A nanobody against the mannitol-specific phosphotransferase enzyme IIA component

The starting design is a 124-residue nanobody that sets all three CDR loops against the mannitol-specific phosphotransferase enzyme IIA component from Actinomycetes. All structures and binding outcomes here are computed, not measured.

Target: MTATVLTTDRIVLDGTARTRDEAIAEGARLLEAAGAVTSEYHAAMLAREELTSTFMGNHLAIPHGTNDAKDAIKASAMTIVRYAEPIDWDGDPVRVVAAIAGKNGEHMSVLSALALVFSDEEAVERLLVAPDAETVLAMLGDVNDAVAE

Starting binder: QVQLVESGGGMVQPGGSLRLSCAASGFFFLLFAMAWVRRAPGKGPEWVSTIAYLGGKTYYADSVKGRFTISRDNAKNTLYLQMNSLKPEDTALYYCARGPEPFEPYGGGEFAYWGQGTQVTVSS

Co-folded model of the target and the binder:
Amino acid sequence: MTATVLTTDRIVLDGTARTRDEAIAEGARLLEAAGAVTSEYHAAMLAREELTSTFMGNHLAIPHGTNDAKDAIKASAMTIVRYAEPIDWDGDPVRVVAAIAGKNGEHMSVLSALALVFSDEEAVERLLVAPDAETVLAMLGDVNDAVAE
Amino acid sequence: QVQLVESGGGMVQPGGSLRLSCAASGFFFLLFAMAWVRRAPGKGPEWVSTIAYLGGKTYYADSVKGRFTISRDNAKNTLYLQMNSLKPEDTALYYCARGPEPFEPYGGGEFAYWGQGTQVTVSS
């Protein structure tokens, strides 16, 4: 039994942001629309990004709030936004932004699945051209069950 | 439980090279930024280098930039430090370090987990 932190309605394959801060704002709005966070979380995500970049490598960034923003998190959730053009993430090219709100470690299995996909360059290419949100979710779902404890 | 085991230290003459390794276990390695920290005789810990989760972003202290290269092999849960053009001031006990939480920034001296260290001695 796995907490559902990522669903197809939280995956956007045609993101509209063009800058890092716009992409973080886009992720924050999706998390808020999902009922996962209060409006204060957006500022916490920006503050966290200023400490060190959340760029993981291979076009992936994982913006999330500072530790002291836990009161802004109502439920664990992840959103994924894909961009047709790379966003300049403090000098690194980002095409996938996974915005994360996590509590009680409920998000760790999906994060692990995401990291495993993005450690494989062929898998990244498949994700970047995936035709729909269901395909993206399927790529992450199998690993999610393996690490959900 | 988290375990970090450093190896690869030794004695080397100035200008020489060494490669340090750190075997990690007990956690999901690729979710953490990893670092090397060193402690010279009579001094406190000094941050040396940090590598991001997938290995695409690296950071170095000014004192080692251009001479040291941090890398990681996520399939083997292993962190490396290639040290070239070694100087006597690089003599120290070198520790592999991990922060307390996934994706948290490293600060100087505030690491939740580190190994027992491997000694590097650079002397003529």

Numbering is sequential along each chain, not by an antibody scheme. The binder's CDR1 lays Leu30 and Leu31 against a target helix. In CDR2, Tyr53 and Leu54 meet the target loop around Met56, while CDR3 places Phe103 among target Met56, Ile62 and Leu111. Each mutant is built on the best design so far, the template.

The first mutant has serine in place of Leu54 and glutamate in place of Lys57. The leucine touches target Met56, Gly57, Phe118 and Ser119, and the lysine forms a salt bridge with target Asp92. Against the target, the pair makes for a worse predicted binder. No reliable pose emerges, but lost hydrophobic surface and repulsion from the aspartate are plausible causes.

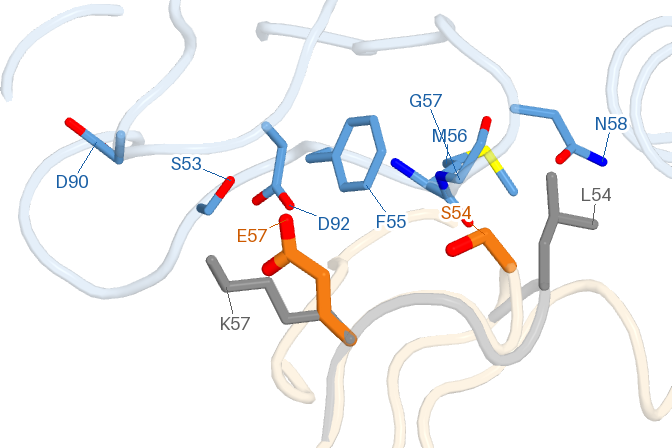
Serine and glutamate (orange) in place of Leu54 and Lys57 (gray), overlaid on the template's pose near target Met56 and Asp92 (blue). These views use one predicted model apiece and draw its polar contacts as dashes; a bond that most other predictions lack is treated as absent in the text.

Next come glutamate in place of Leu30, which rests on target Ala115 and Leu116, tryptophan in place of Leu54 and serine in place of Phe103. When you put these into the binder, predicted affinity falls. The complex is too uncertain to read, though making two hydrophobic contacts polar could be costly.

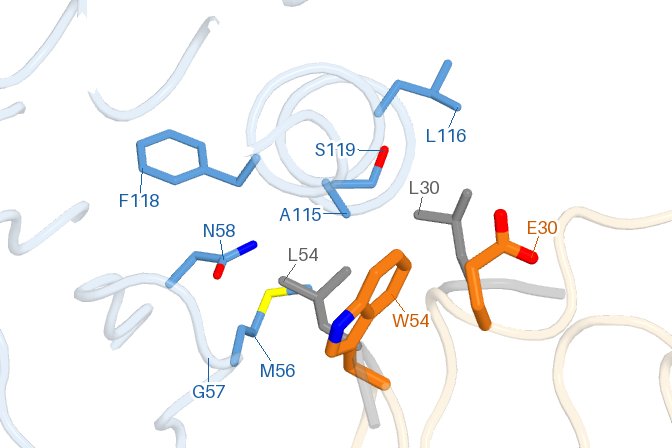
Tryptophan in place of Leu54 and glutamate in place of Leu30, with target Met56, Leu116 and Phe118.

Another mutant puts tryptophan in place of Leu30 on the helix, tyrosine in place of the salt-bridging Lys57 and glutamine in place of Phe103. Within the binder, these changes decrease modelled affinity. There is no dependable pose to show which swap is responsible.

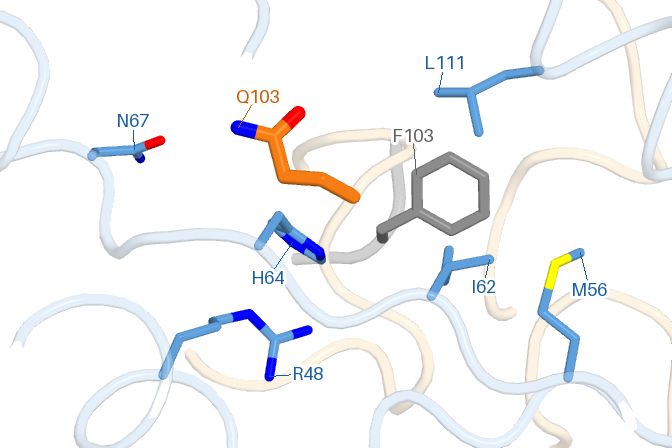
Glutamine in place of Phe103, overlaid on the template's pose near target Met56, Ile62 and Leu111.

Now try isoleucine in place of Leu54, threonine in place of Gly56, which has no stable contact, and isoleucine in place of Pro102, which touches target Met108. Binding rises, per the model, and this becomes the template. The pose shifts, bringing binder Phe28 onto target Met108, Ser109 and Ser112. Ile54 keeps the leucine's backbone hydrogen bond to target Met56, and Thr56 grazes that loop. Ile102 meets target Ile62 and bonds through its backbone to target Arg48. The gain may come from this reseating as a whole.

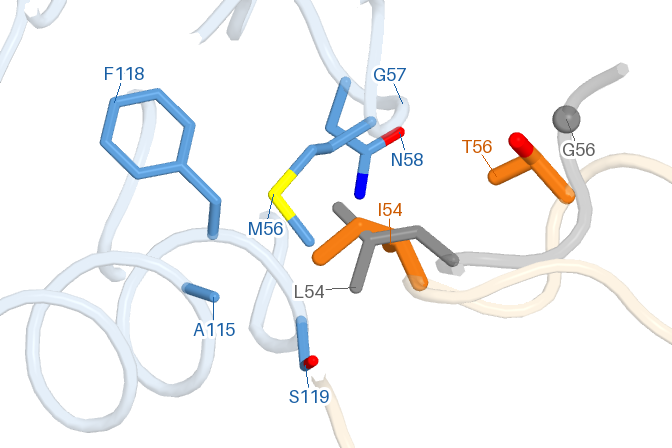
Isoleucine in place of Leu54 and threonine in place of Gly56, beside target Met56, Gly57 and Asn58.

The following mutant has isoleucine in place of Leu30, still on the helix, and glycine in place of Phe103, now lying against target His64, Ile100, His107, Met108 and Leu111. These make for a better predicted binder, and both are kept. Ile30 adds target Ser112, and the Gly103 backbone takes over the bond to target Arg48, which also pairs with binder Glu104. Ile102 gains target Thr54 and Met56. Removing the ring perhaps lets CDR3 settle differently.

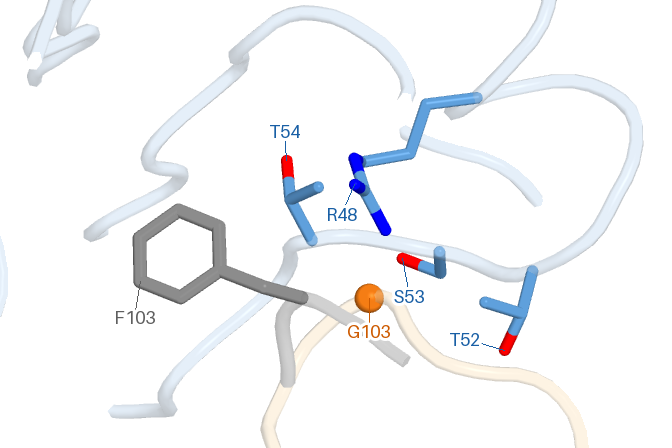
Glycine in place of Phe103, with the previous binder overlaid on the new pose near target Arg48 and Thr54.

In CDR2, take leucine in place of Ile54 and histidine in place of Thr56, both at the target's Met56 loop, and tryptophan in place of Lys57, the partner of target Asp92. When you put these in, predicted affinity falls sharply. Leu54 touches more residues but lacks the backbone bond, His56 makes no lasting contact, and Trp57 lies on target Phe55. The salt bridges from binder positions 57 and 104 both disappear, which may outweigh the new packing.

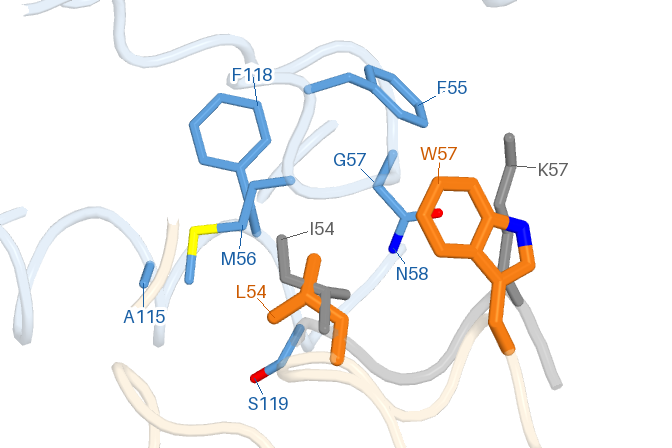
Leucine in place of Ile54 and tryptophan in place of Lys57, with target Phe55, Met56 and Phe118.

Next are tyrosine in place of Ile54, beside target Phe118, glutamine in place of Gly103, bonded to target Arg48, and phenylalanine in place of Pro105, which grazes target Thr52. The changes greatly decrease modelled affinity. The binder cannot be placed with confidence; since all three residues grow, crowding is one possibility.

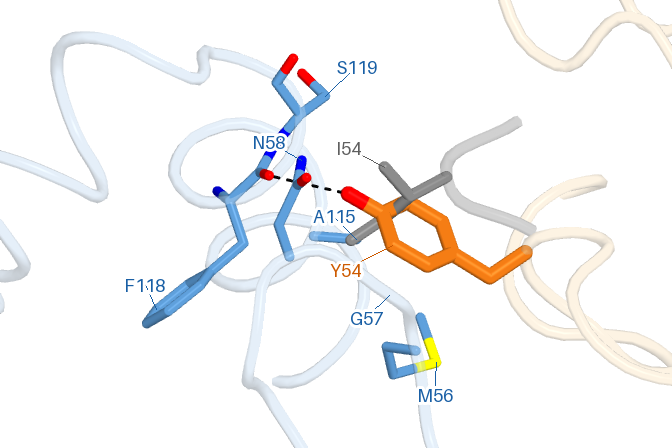
Tyrosine in place of Ile54, near target Met56, Gly57 and Phe118.

Try methionine in place of Leu31, asparagine in place of Ile102 and alanine in place of Gly103. The leucine touches target Met108, Leu111 and Ser112, and the isoleucine target Thr54, Met56 and Ile62. Binding drops, per the model. Met31 adds target Met56, Asn102 hydrogen-bonds to target Arg48, Thr54, Phe55 and His64, and the Ala103 backbone bonds to that histidine, while binder Glu104 loses its salt bridge. The new bonds may not repay the cost of stripping water from an amide.

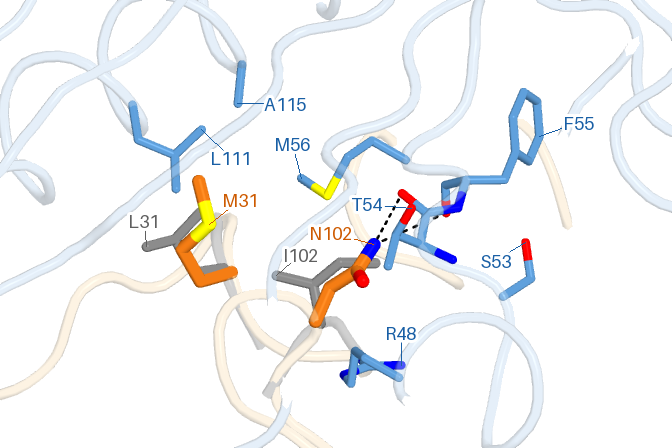
Asparagine in place of Ile102 and methionine in place of Leu31, with target Arg48, Thr54, Met56 and Leu111.

Then come tyrosine in place of Phe28 on the helix, serine in place of Ala52, which has no regular contact, and valine in place of Gly103 by target Arg48. Together they make for a better predicted binder and become the template. Tyr28 keeps the same partners, and Ser52 gains none. Val103 touches target Met108 and bonds through its backbone to target His64. Binder Ile102 and Pro105 engage target Arg48, and Tyr106 reaches target Leu51. This broader CDR3 contact may compensate for losing the binder's Ile54 backbone bond and Glu104 salt bridge.

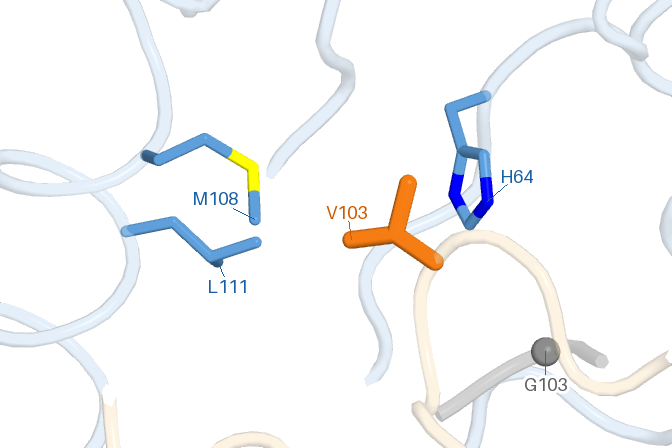
Valine in place of Gly103, with the previous binder overlaid on the new pose near target His64, Met108 and Leu111.

Now take tryptophan in place of Ile30 on the helix, isoleucine in place of Pro105 on target Arg48, and tryptophan in place of Tyr106 on target Leu51. When you put these in, predicted affinity falls steeply. No trustworthy pose results, so excess bulk is only a guess.

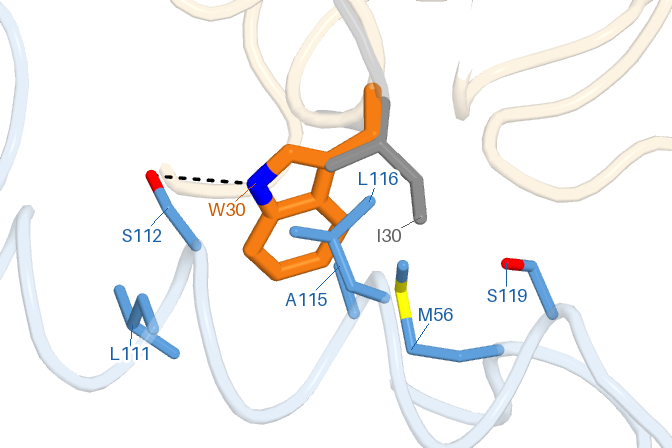
Tryptophan in place of Ile30, near target Ser112, Ala115 and Leu116.

Another mutant has valine in place of Tyr28 and glutamate in place of Leu31, both on target Met108, with threonine in place of Ile54 by target Phe118. These changes strongly decrease computed affinity. The placement is uncertain, but a charge facing target Met108 and Leu111 would probably be unwelcome, as would less hydrophobic surface elsewhere.

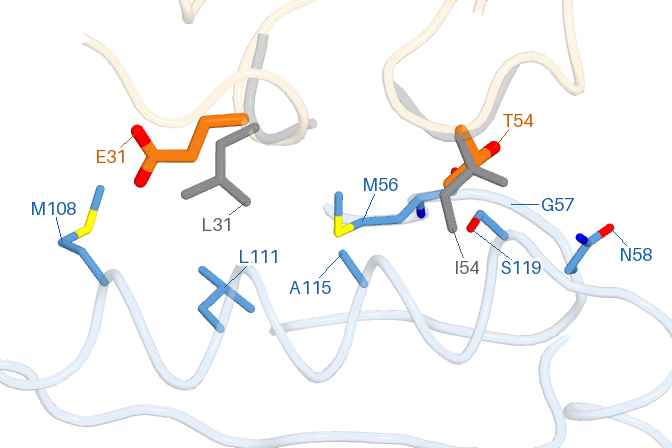
Threonine in place of Ile54 and glutamate in place of Leu31, overlaid on the template's pose near target Met56, Met108 and Leu111.

At the same contacts, try phenylalanine in place of Tyr28, tyrosine in place of Leu31 and valine in place of Ile54. Binding drops a long way, per the model, again without a credible pose. Phenylalanine served in earlier templates, so suspicion falls on the other two swaps.

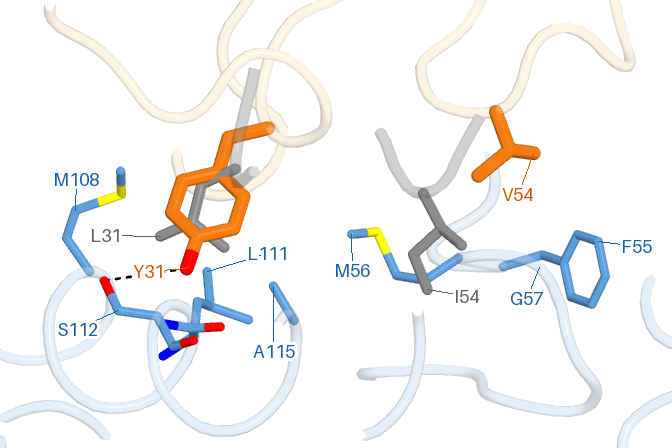
Tyrosine in place of Leu31 and valine in place of Ile54, with target Met56, Met108 and Leu111.

Next are asparagine in place of Tyr28 on the helix, phenylalanine in place of Tyr53 and valine in place of Ile102, the latter two on target Met56. They make for a far worse predicted binder. Asn28 only brushes the helix, Phe53 keeps its contact, and Val102 loses target Thr54. Reduced packing seems the likely cause, and the return of binder Ile54's backbone bond does not rescue it.

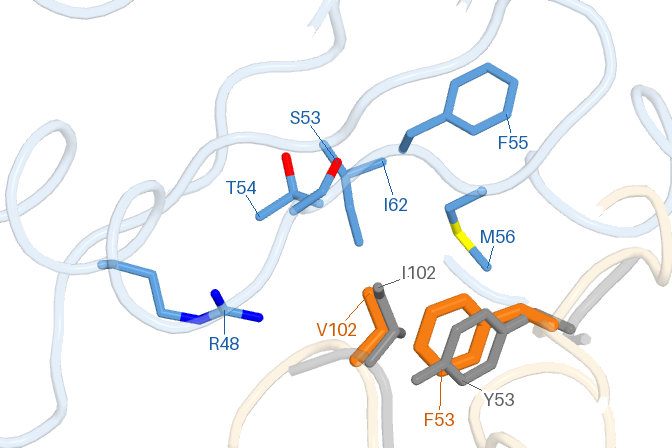
Valine in place of Ile102 and phenylalanine in place of Tyr53, with target Thr54, Met56 and Ile62.

Take glutamate in place of Tyr53 and tyrosine in place of Thr56, both at the target's Met56 loop, and tryptophan in place of Tyr106 on target Leu51. When you put these in, predicted affinity falls. Glu53 still touches the methionine, Tyr56 lies on target Phe55 and Gly57, and Trp106 adds target Arg48, but binder Ile54 loses target Phe118. That loss, or a carboxylate against methionine, may be responsible.

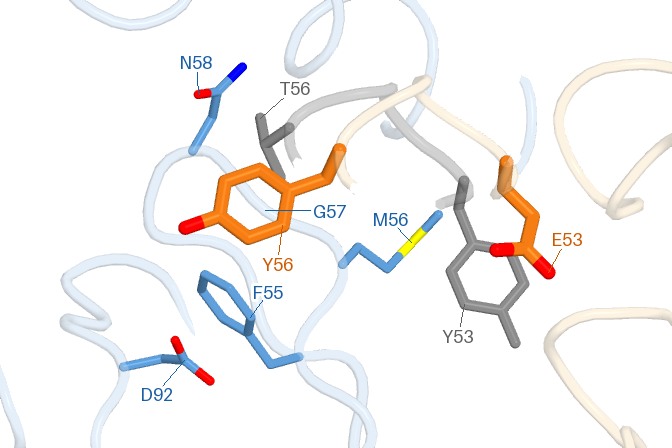
Tyrosine in place of Thr56 and glutamate in place of Tyr53, near target Phe55, Met56 and Gly57.

In CDR3, consider alanine in place of Pro105 and phenylalanine in place of Tyr106, which touch target Arg48 and Leu51 respectively. The changes decrease modelled affinity. Phe106 keeps its contact, while Ala105 only skims both target residues. Proline's packing or rigidity may matter, though the lost hydroxyl could too.

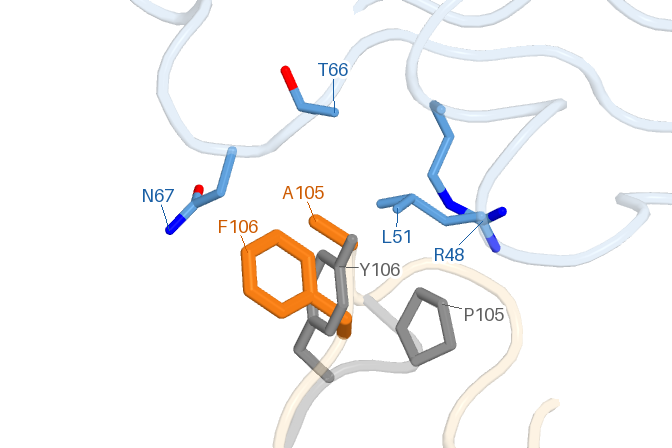
Alanine in place of Pro105 and phenylalanine in place of Tyr106, with the template overlaid on the new pose near target Arg48 and Leu51.

The best design is therefore the template carrying Tyr28, Ile30, Ser52, Ile54, Thr56, Ile102 and Val103. It is predicted to bind far better than the start, with moderate confidence in its interface.

Final binder: QVQLVESGGGMVQPGGSLRLSCAASGFYFILFAMAWVRRAPGKGPEWVSTISYIGTKTYYADSVKGRFTISRDNAKNTLYLQMNSLKPEDTALYYCARGPEIVEPYGGGEFAYWGQGTQVTVSS

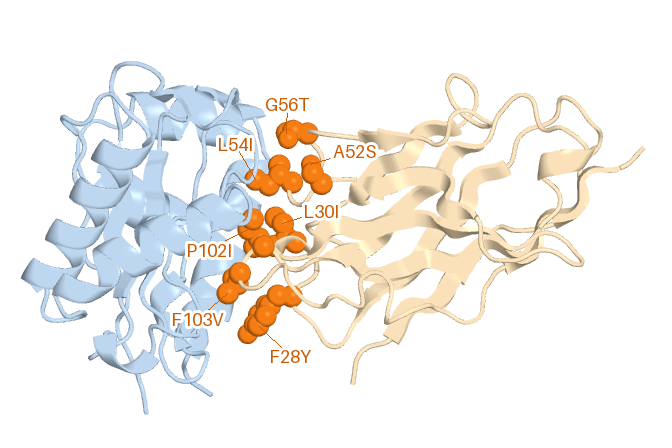
The final complex, with the target pale blue, the binder pale orange and side chains that differ from the start as orange spheres.

Since every mutant combines swaps, preferences at single positions are inferences. Along the target helix from Met108 to Leu116, the predictions favor an aromatic ring at binder position 28 and medium aliphatic side chains at 30 and 31. Around target Met56 they favor binder Tyr53, Ile54 and Ile102, with Lys57 pairing with target Asp92. The rest of CDR3 does best with compact Val103, its backbone bonded to target His64, followed by Glu104, Pro105 and Tyr106 against target Asn67, Arg48 and Leu51 respectively. They disfavor designs with large rings at binder positions 30, 31 or 54, acids on the hydrophobic contacts, smaller or polar replacements for Tyr28 and Ile102, or no lysine at 57. Extra hydrogen bonds alone are not expected to make up for well-fitted hydrophobic packing.